How can an antibody grip a surface crowded with carboxylates? This site on a DUF6894 domain-containing protein from Lichenibacterium mixed aspartates and glutamates with a few arginines and hydrophobic side chains, and covering charged groups means paying to strip away their water.

Target sequence: MARYYFDVQDGRGFHRDEIGDEFDSFEEAREQAQALLPDIAREELPDGDLHVITCDVRDESGRIIYRGKLTFEGTRDPPWVPRLD

Starting antibody Fv: VH: QVQLQQSGPRLVRPSQTLSLTCAISGDSITSRSVSWSWIRQSPSRGLEWLGRTRYKRYWYNDYAVSVKSRITVNPDTSRNQFTLQLNSVTPEDTALYYCARLVFKPLKYGFDYWGQGTLVTVSS VL: QSALTQPASVSGSPGQSITISCTGTSSDVRIYPRVTWYQQHPDKAPKVLLYYVRKRESGVSSRFSGSKSGNTASLTISGLQAEDQADYHCSSITSSGEFVFGGGTKLTVL

The two are predicted to dock like this:
């Protein structure tokens, strides 16, 4: 088991995880970060045409070992683009 | 301290509208990272989430499919409260009704403050 | 029926450990990582114990712990005490964003 911390940057600012939680593996901590992003998006959206949500998994040494990023981008009257063949 | 205080009638006749009010103290109804829900409890169905209202530049509502055609949750920012309206009630709507705050923060996603509950009986 | 299944009742003696399960019964409900646990004493509103399977709410005793295996979450209460006698509910979120609760488990302390 090791302790991991989940730092979040979203439309409300930066939120450092001071407490963290214990996980049996890095893969479980990664899955937690991956689950947090859609939950944050569910609660923060809709809110304009650009939203970026980042979750950093930080280990006990303070190193960021995984970053998840979720971006919503809307474009009004998007320009016509050629097909790629 | 966040407190949710419920009010409203405890007896409603079939086919009428059930209306309840939840007054909020210690927090704002437009507060970020939270939203405001109605949940009911009955012996046959246990706890049942009905719907919520949440503030982003606009008010957005989410309703359970089972009641979506009959339910309205209305915020009132001037009084810092929100209401439940459930139309066309039947005896199956007899339950203990709660209002609750849904919190969403990193590693927190759930109903952290609840009202005291209002037992509503639907009967002739 | 319910998207989350709990046993109707469990019992234990003071000082023992007990475990209450919560199993997702539909493909649109996943236990990991979004299960939240609530305690409800008679005539009172539910009180949140754990978020995200295992994260204790502030002020909740470390005697309450959470775990998961597959699509089943578990609440474990160690050092059982008389005041732990209550109903326990799990909850999660469907893929469509609806909040759902298990049927509840009545814990009896013998």
């Amino acid at each position: 088991m090791a302790r991991y911390y989940f730092d979040v940057q979203d439309g409300r600012g930066f939120h450092r995880d001071e407490i963290g939680d214990e996980f049996d593996s890095f893969e479980e901590a990664r899955e937690q970060a991956q689950a947090l992003l859609p939950d944050i998006a569910r609660e923060e959206l809709p809110d304009g045409d650009l939203h970026v949500i980042t979750c950093d998994v930080r280990d006990e040494s303070g190193r960021i070992i995984y970053r998840g990023k979720l971006t919503f981008e809307g474009t009004r009257d998007p320009p016509w683009v050629p097909r790629l063949d | 301290q966040v407190q949710l205080q419920q009010s409203g009638p405890r007896l409603v006749r079939p086919s009428q509208t059930l209306s309840l009010t939840c007054a909020i103290s210690g927090d704002s109804i437009t507060s970020r990272s939270v939203s405001w829900s109605w949940i009911r409890q009955s012996p046959s169905r246990g706890l049942e989430w009905l719907g919520r209202t949440r503030y982003k530049r606009y008010w957005y509502n989410d309703y359970a499919v089972s009641v979506k055609s009959r339910i309205t949750v209305n915020p009132d920012t001037s009084r810092n409260q929100f209401t439940l309206q459930l139309n066309s009630v039947t005896p199956e709507d007899t339950a203990l009704y709660y209002c609750a705050r849904l919190v969403f923060k990193p590693l927190k996603y759930g109903f952290d403050y609840w009202g005291q509950g209002t037992l509503v009986t639907v009967s002739s | 029926q319910s998207a989350l299944t709990q046993p109707a009742s469990v019992s234990g003696s003071p000082g023992q450990s007990i475990t209450i399960s919560c199993t997702g019964t539909s493909s649109d409900v996943r236990i990991y990582p979004r299960v939240t646990w609530y305690q409800q004493h008679p005539d009172k509103a539910p009180k949140v114990l754990l978020y995200y399977v295992r994260k204790r709410e502030s002020g909740v005793s470390s005697r309450f712990s959470g775990s998961k295996s597959g699509n089943t979450a578990s609440l474990t209460i160690s050092g059982l005490q008389a005041e732990d006698q209550a109903d326990y509910h799990c909850s999660s979120i469907t893929s469509s964003g609806e909040f759902v609760f298990g049927g509840g488990t009545k814990l009896t302390v013998l």

All structures and outcomes were computed, not measured: each change in binding reflects how a structure prediction model rated that variant's interface. Numbering is sequential along each chain, and each step was compared with the template, the best design up to that point.

## Step 1: heavy-chain Arg52

Heavy-chain p.Arg52Glu gave a large predicted loss. This CDR-H2 arginine had formed a salt bridge with target Glu43. The variant could not be placed reliably, so its contacts were unknown, but repulsion between the two glutamates was a plausible cause.

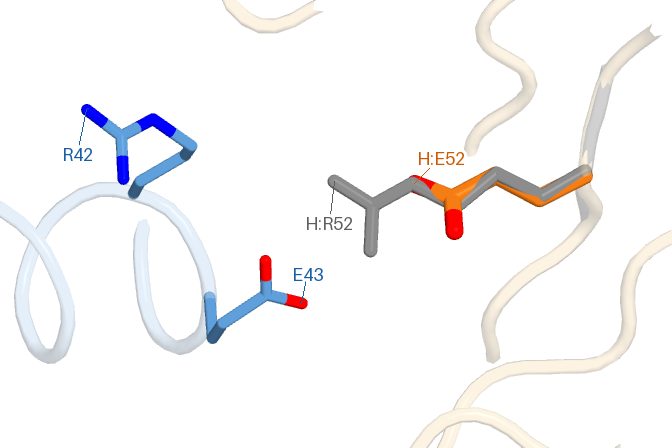
Heavy-chain p.Arg52Glu is overlaid on the template's pose, with the old side chain gray, the new one orange, and target Arg42 and Glu43 blue. The close-ups each come from a single predicted structure, whose polar contacts are dashed; the text follows the consensus of the predictions, so the two can differ.

## Step 2: heavy-chain Lys56

Heavy-chain p.Lys56Tyr left predicted binding essentially unchanged. Lysine and tyrosine both rested against target Glu44, suggesting that this CDR-H2 contact did not need a charge. The template kept lysine.

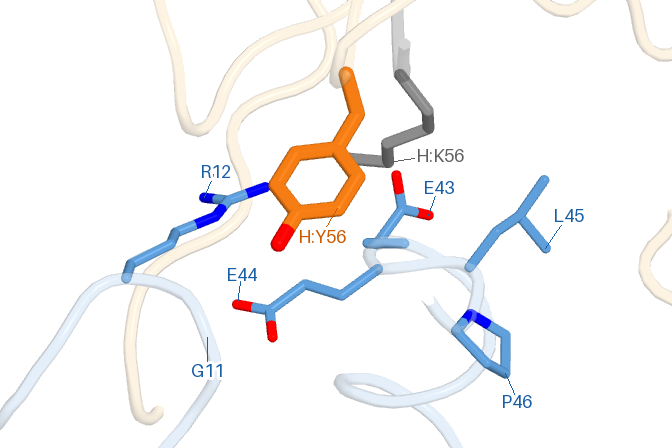
Heavy-chain p.Lys56Tyr is shown with target Glu43, Glu44, Leu45 and Pro46.

## Step 3: heavy-chain Ser33

In CDR-H1, heavy-chain p.Ser33Gln was predicted to be neutral. Serine had hydrogen-bonded to target Arg12, whereas glutamine packed against it. On this template the trade appeared even, and it was not adopted.

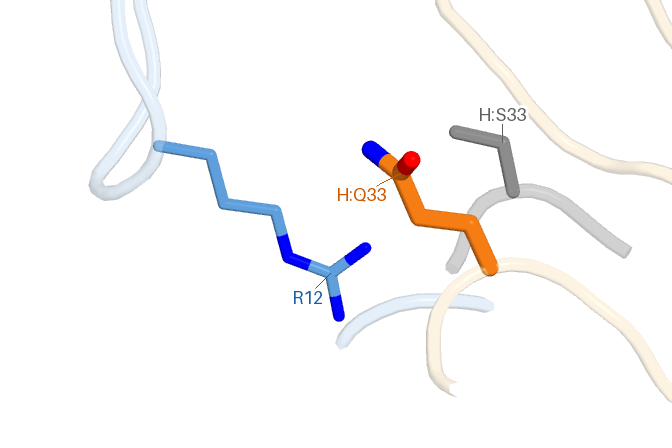
Heavy-chain p.Ser33Gln is shown beside target Arg12.

## Step 4: light-chain Tyr32

Light-chain p.Tyr32Asn made no appreciable difference to predicted binding. The CDR-L1 tyrosine had only grazed target Glu31 and Gln32, and asparagine found no lasting partner, so little seemed to be at stake. The template stood.

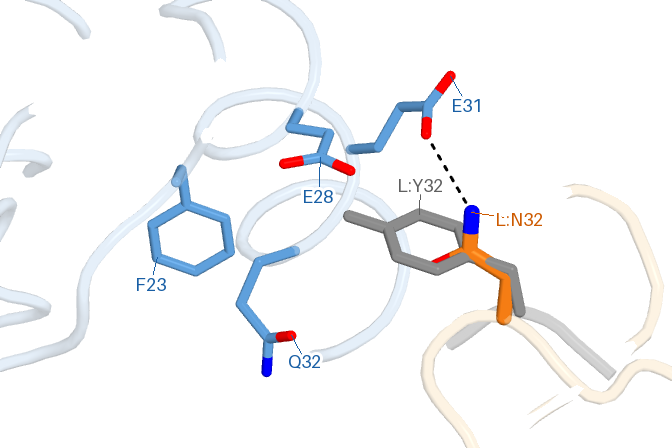
Light-chain p.Tyr32Asn is shown with target Phe23, Glu28, Glu31 and Gln32.

## Step 5: heavy-chain Tyr60 and light-chain Tyr32

Heavy-chain p.Tyr60Leu / light-chain p.Tyr32Ile produced a predicted gain and became the template. In CDR-H2, leucine merely brushed target Pro46, where tyrosine had packed, and the light-chain isoleucine made no stable contact. Elsewhere, heavy-chain Phe104 reached target Leu36, while light-chain Pro33 left target Ala35. These contacts did not clearly explain the gain, and neither mutation could be credited alone.

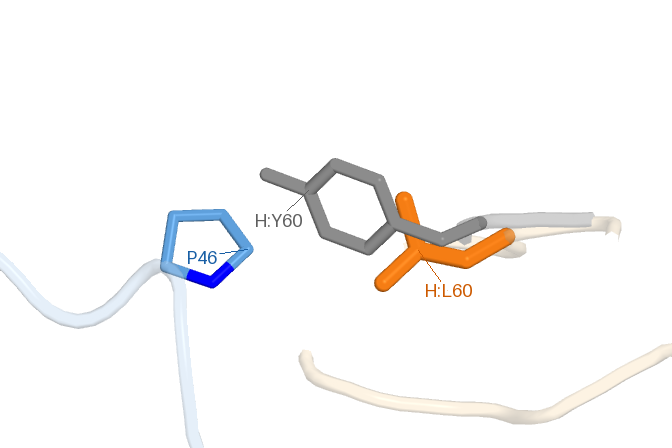
Heavy-chain p.Tyr60Leu is shown beside target Pro46.

## Step 6: heavy-chain Arg54

With heavy-chain p.Arg54Asn, the antibody was expected to be a weaker binder. In the template, this CDR-H2 arginine hydrogen-bonded to the backbone of target Arg42 and formed a salt bridge with target Glu43. Asparagine scarcely reached that glutamate, probably lacking both the length and the charge for the job.

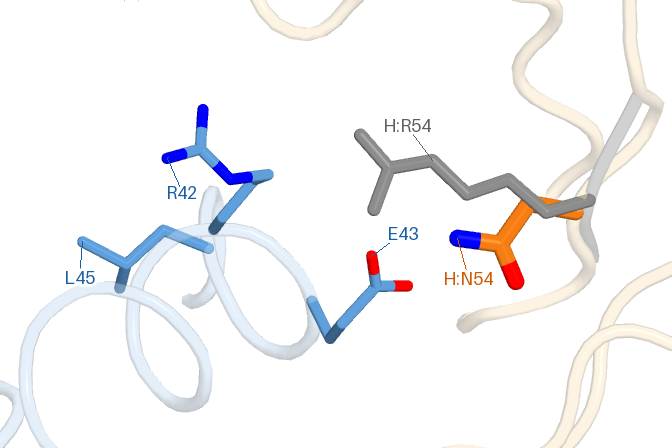
Heavy-chain p.Arg54Asn is shown with target Arg42, Glu43 and Leu45.

## Step 7: light-chain Arg54

A large predicted loss followed light-chain p.Arg54Tyr. The CDR-L2 arginine had lain against target Phe23 while pairing with target Glu28. Tyrosine packed against target Asp21 and Phe23 but offered no salt bridge, suggesting that packing could not replace the charge.

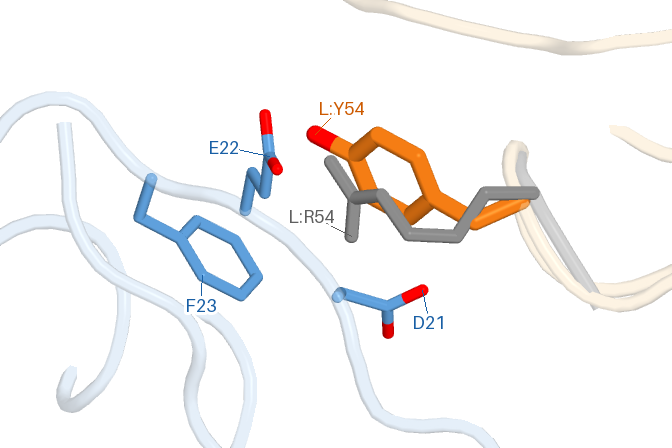
Light-chain p.Arg54Tyr is shown with target Asp21, Glu22 and Phe23, the template overlaid on the new pose.

## Step 8: heavy-chain Arg54 and Leu107

The heavy-chain p.Arg54Tyr / p.Leu107Gly variant was expected to be a much weaker binder. Neither new residue held on to the target. The arginine's bonds to target Arg42 and Glu43 vanished, as did the CDR-H3 leucine's packing against target Phe6 and Gln32. Glycine leaves space unfilled and can loosen a loop, but either mutation might have caused the loss.

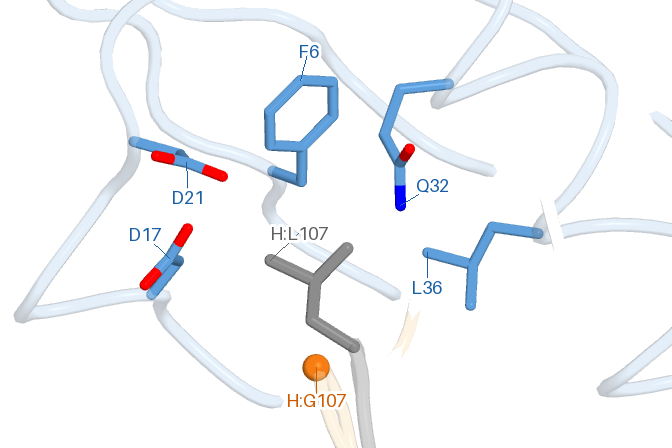
Heavy-chain p.Leu107Gly is shown with target Phe6, Gln32 and Leu36.

## Step 9: light-chain Glu57

Light-chain p.Glu57Ala brought a predicted gain and was carried forward. Neither side chain at this CDR-L2 position consistently touched the target, although light-chain Arg54 gained packing against target Asp21. Because charges act at a distance, removing a carboxylate may have eased repulsion from the acidic surface.

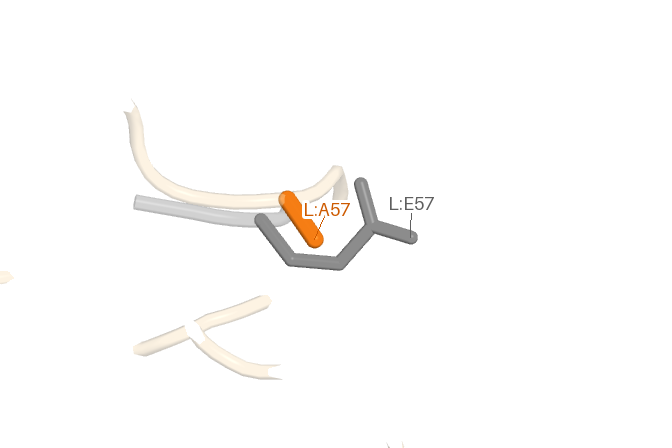
Light-chain p.Glu57Ala is shown with no target residue near enough to draw.

## Step 10: heavy-chain Arg57 and Tyr109

Together, heavy-chain p.Arg57Glu / p.Tyr109Arg caused a large predicted loss. In CDR-H2, a salt bridge to target Asp47 became an encounter between like charges. In CDR-H3, the new arginine paired with target Asp39 but gave up tyrosine's hydrogen bonds to target Arg42 and Glu43. The added bridge apparently could not compensate, though the two mutations' effects were not separable.

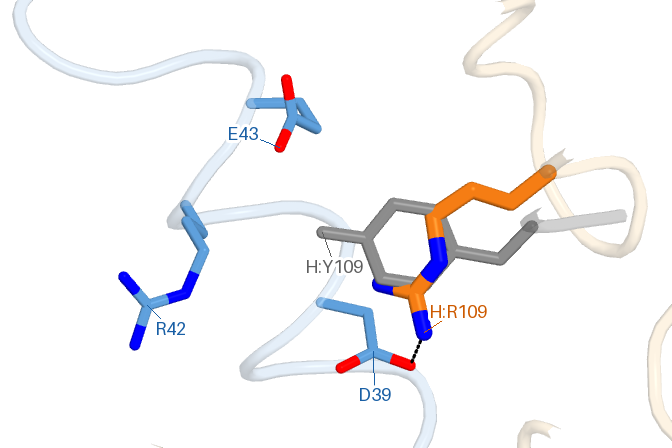
Heavy-chain p.Tyr109Arg is shown with target Asp39, Arg42 and Glu43.

## Step 11: heavy-chain Arg57

Heavy-chain p.Arg57Tyr was expected to make a much weaker binder. Tyrosine only skimmed target Arg12 and Asp47, losing the salt bridge to the latter. Heavy-chain Arg54 also lost its bridge to target Glu43, and heavy-chain Phe104 released target Arg12. The original charge pair may therefore have steadied neighbouring contacts.

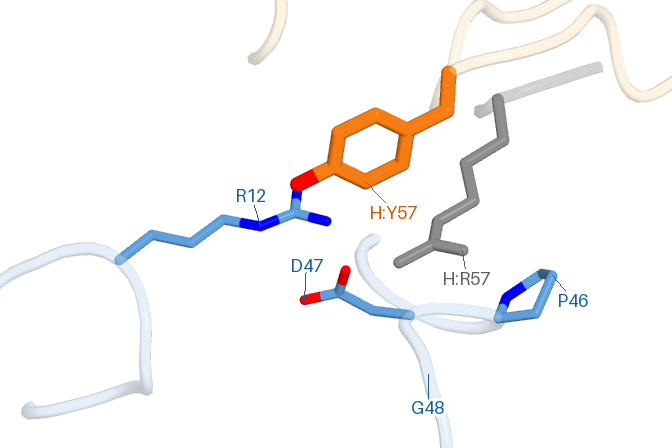
Heavy-chain p.Arg57Tyr is shown with target Arg12, Pro46, Asp47 and Gly48.

## Step 12: heavy-chain Leu102 and Pro106

In CDR-H3, heavy-chain p.Leu102Thr / p.Pro106Val led to a large predicted loss. Locally, little changed: threonine dropped leucine's faint contact with target Glu43, and valine packed against target Val8 and His15 as proline had. However, heavy-chain Phe104 parted from target Arg12, and heavy-chain Arg54 lost its salt bridge. Replacing a rigid proline or a hydrophobic leucine may have disturbed the loop's shape.

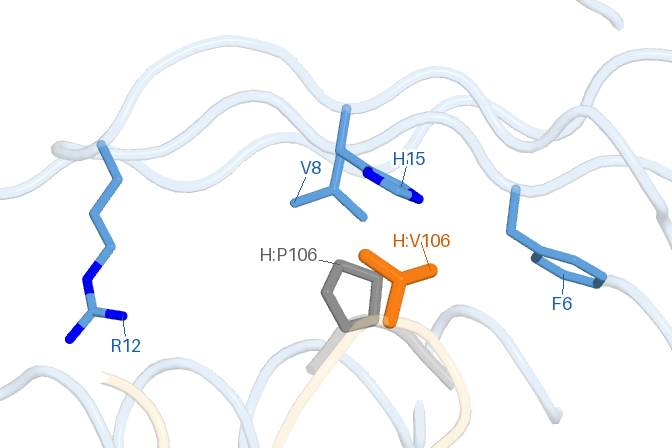
Heavy-chain p.Pro106Val is shown with target Phe6, Val8, Arg12 and His15.

## Step 13: heavy-chain Arg54

For heavy-chain p.Arg54Gln, the predicted loss was large. Glutamine hydrogen-bonded to target Glu43 but reproduced neither the salt bridge nor the bond to the backbone of target Arg42. Since it was longer than asparagine and still no remedy, arginine's charged tip seemed to be what mattered.

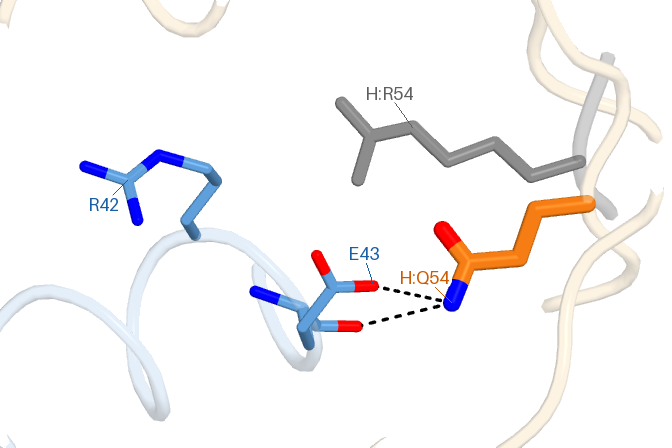
Heavy-chain p.Arg54Gln is shown with target Arg42 and Glu43.

## Step 14: heavy-chain Ser33

Repeated on the current template, heavy-chain p.Ser33Gln gave a predicted loss. As in step 3, packing replaced the hydrogen bond to target Arg12, so the local contacts did not explain the different outcome. A mutation that is neutral in one background need not be neutral in another.

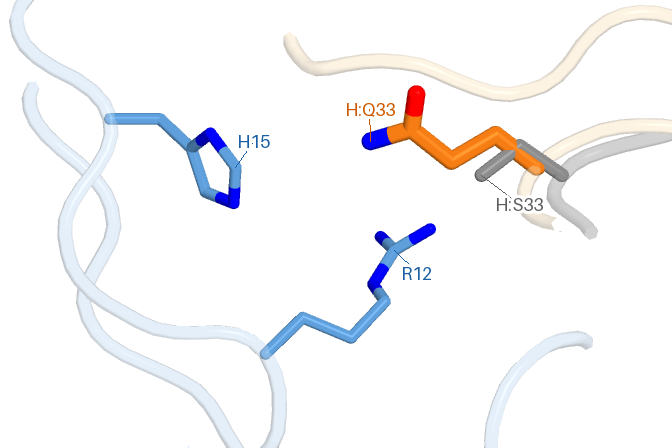
Heavy-chain p.Ser33Gln is shown with target Arg12 and His15.

## Step 15: light-chain Lys55

The light-chain p.Lys55Arg variant was expected to be a stronger binder and became the template. This CDR-L2 lysine had packed and paired with target Asp21. Arginine bridged to target Asp17 as well, and lay along target Ile19, Gly20 and Asp21. Its broad, flat guanidinium group probably served neighbouring carboxylates better than lysine's compact amine.

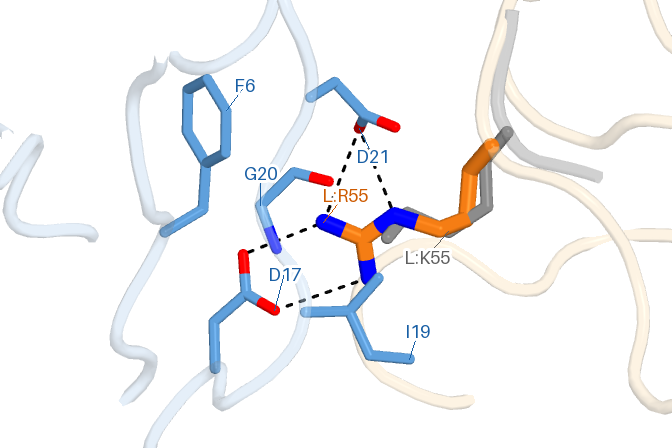
Light-chain p.Lys55Arg is shown with target Asp17, Ile19, Gly20 and Asp21.

## Step 16: heavy-chain Arg52 and light-chain Arg54

Combining heavy-chain p.Arg52Asn / light-chain p.Arg54Val resulted in a large predicted loss. Asparagine lost the salt bridge to target Glu43. Valine still touched target Asp21 but abandoned target Phe23, Glu28 and Gln32, and the antibody shifted on the target. Removing a charged anchor from each chain was a likely cause, though their shares were unknown.

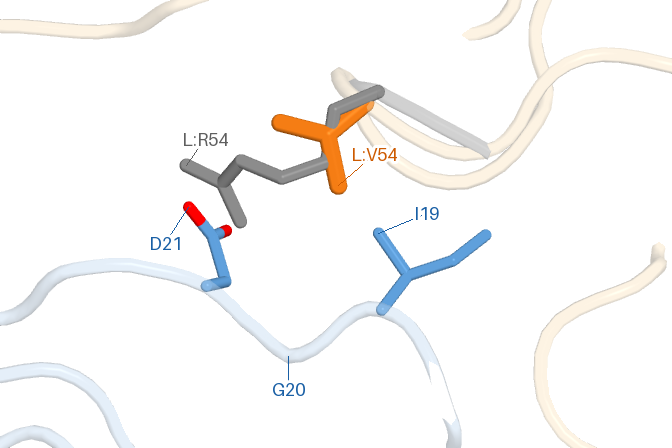
Light-chain p.Arg54Val is shown with target Ile19, Gly20 and Asp21, the template overlaid on the new pose.

## Step 17: light-chain Tyr52 and Arg54

Light-chain p.Tyr52Phe / p.Arg54Thr was expected to yield a much weaker binder. Lacking a hydroxyl, the CDR-L2 phenylalanine lost the hydrogen bond to target Asp39 and kept only its packing against target Leu36. Threonine hydrogen-bonded to target Asp21 but lost arginine's bridge to target Glu28. Step 7 suggested that losing this arginine could suffice, leaving the hydroxyl's value uncertain.

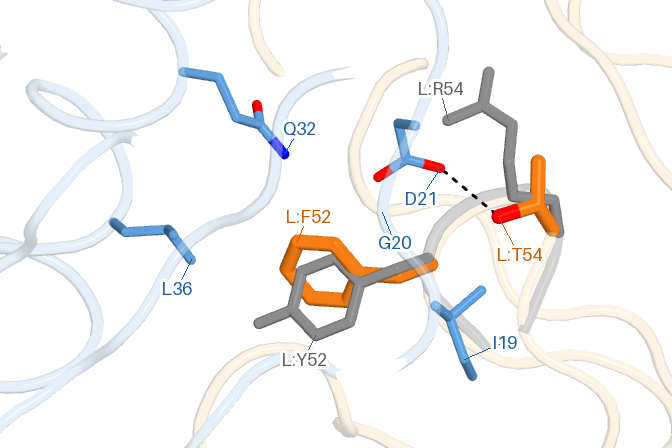
Light-chain p.Tyr52Phe / p.Arg54Thr is shown with target Asp21, Gln32 and Leu36, the template overlaid on the new pose.

## Step 18: heavy-chain Phe104 and Lys105

After heavy-chain p.Phe104Arg / p.Lys105Asp, predicted binding was about level, and the template was retained. The CDR-H3 phenylalanine had packed against target Arg12 and Glu43, bonding to the former through its own backbone. Arginine instead paired with target Asp10 and Glu44 but sat near the like charge of target Arg12. Aspartate formed a salt bridge with that same residue, which lysine had hardly reached. The new attractions may simply have balanced the repulsion and lost contacts.

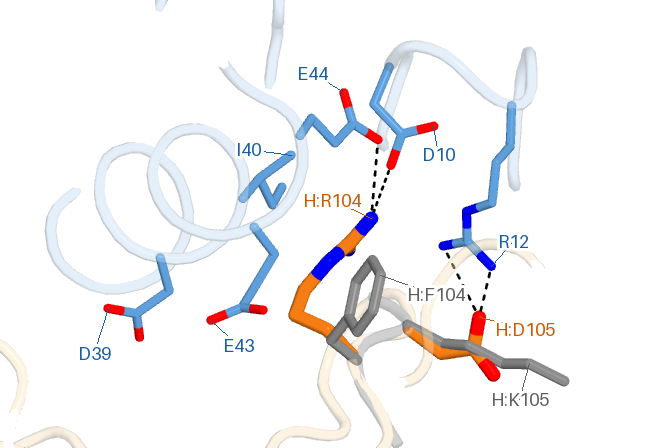
Heavy-chain p.Phe104Arg / p.Lys105Asp is shown with target Asp10, Arg12, Glu43 and Glu44.

## The final template

The best design came from step 15 and carried heavy-chain p.Tyr60Leu with light-chain p.Tyr32Ile / p.Lys55Arg / p.Glu57Ala. Its interface was confidently modelled, and it was expected to be a much stronger binder than the start.

Final sequence: VH: QVQLQQSGPRLVRPSQTLSLTCAISGDSITSRSVSWSWIRQSPSRGLEWLGRTRYKRYWLNDYAVSVKSRITVNPDTSRNQFTLQLNSVTPEDTALYYCARLVFKPLKYGFDYWGQGTLVTVSS VL: QSALTQPASVSGSPGQSITISCTGTSSDVRIIPRVTWYQQHPDKAPKVLLYYVRRRASGVSSRFSGSKSGNTASLTISGLQAEDQADYHCSSITSSGEFVFGGGTKLTVL

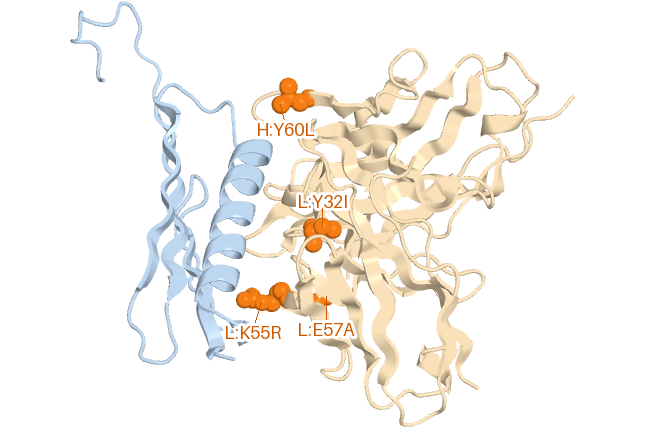
The whole final complex is shown with the target pale blue, the antibody pale orange and the side chains that differ from the start as orange spheres.

The predictions favored arginines facing the target's carboxylates: heavy-chain Arg52 and Arg54 at target Glu43, heavy-chain Arg57 at target Asp47, light-chain Arg54 at target Glu28, and light-chain Arg55 at target Asp17 and Asp21. Heavy-chain Pro106 and Leu107 supplied hydrophobic packing, while heavy-chain Tyr109 and light-chain Tyr52 combined packing with hydrogen bonds, although these four were changed only in double mutants. The predictions also preferred a small, hydrogen-bonding serine at heavy-chain position 33, alanine over glutamate at light-chain position 57 and, as a pair, aliphatic side chains at heavy-chain position 60 and light-chain position 32. Above all, they argued against replacing an anchoring arginine with an acidic or neutral residue, even one that still touched the target.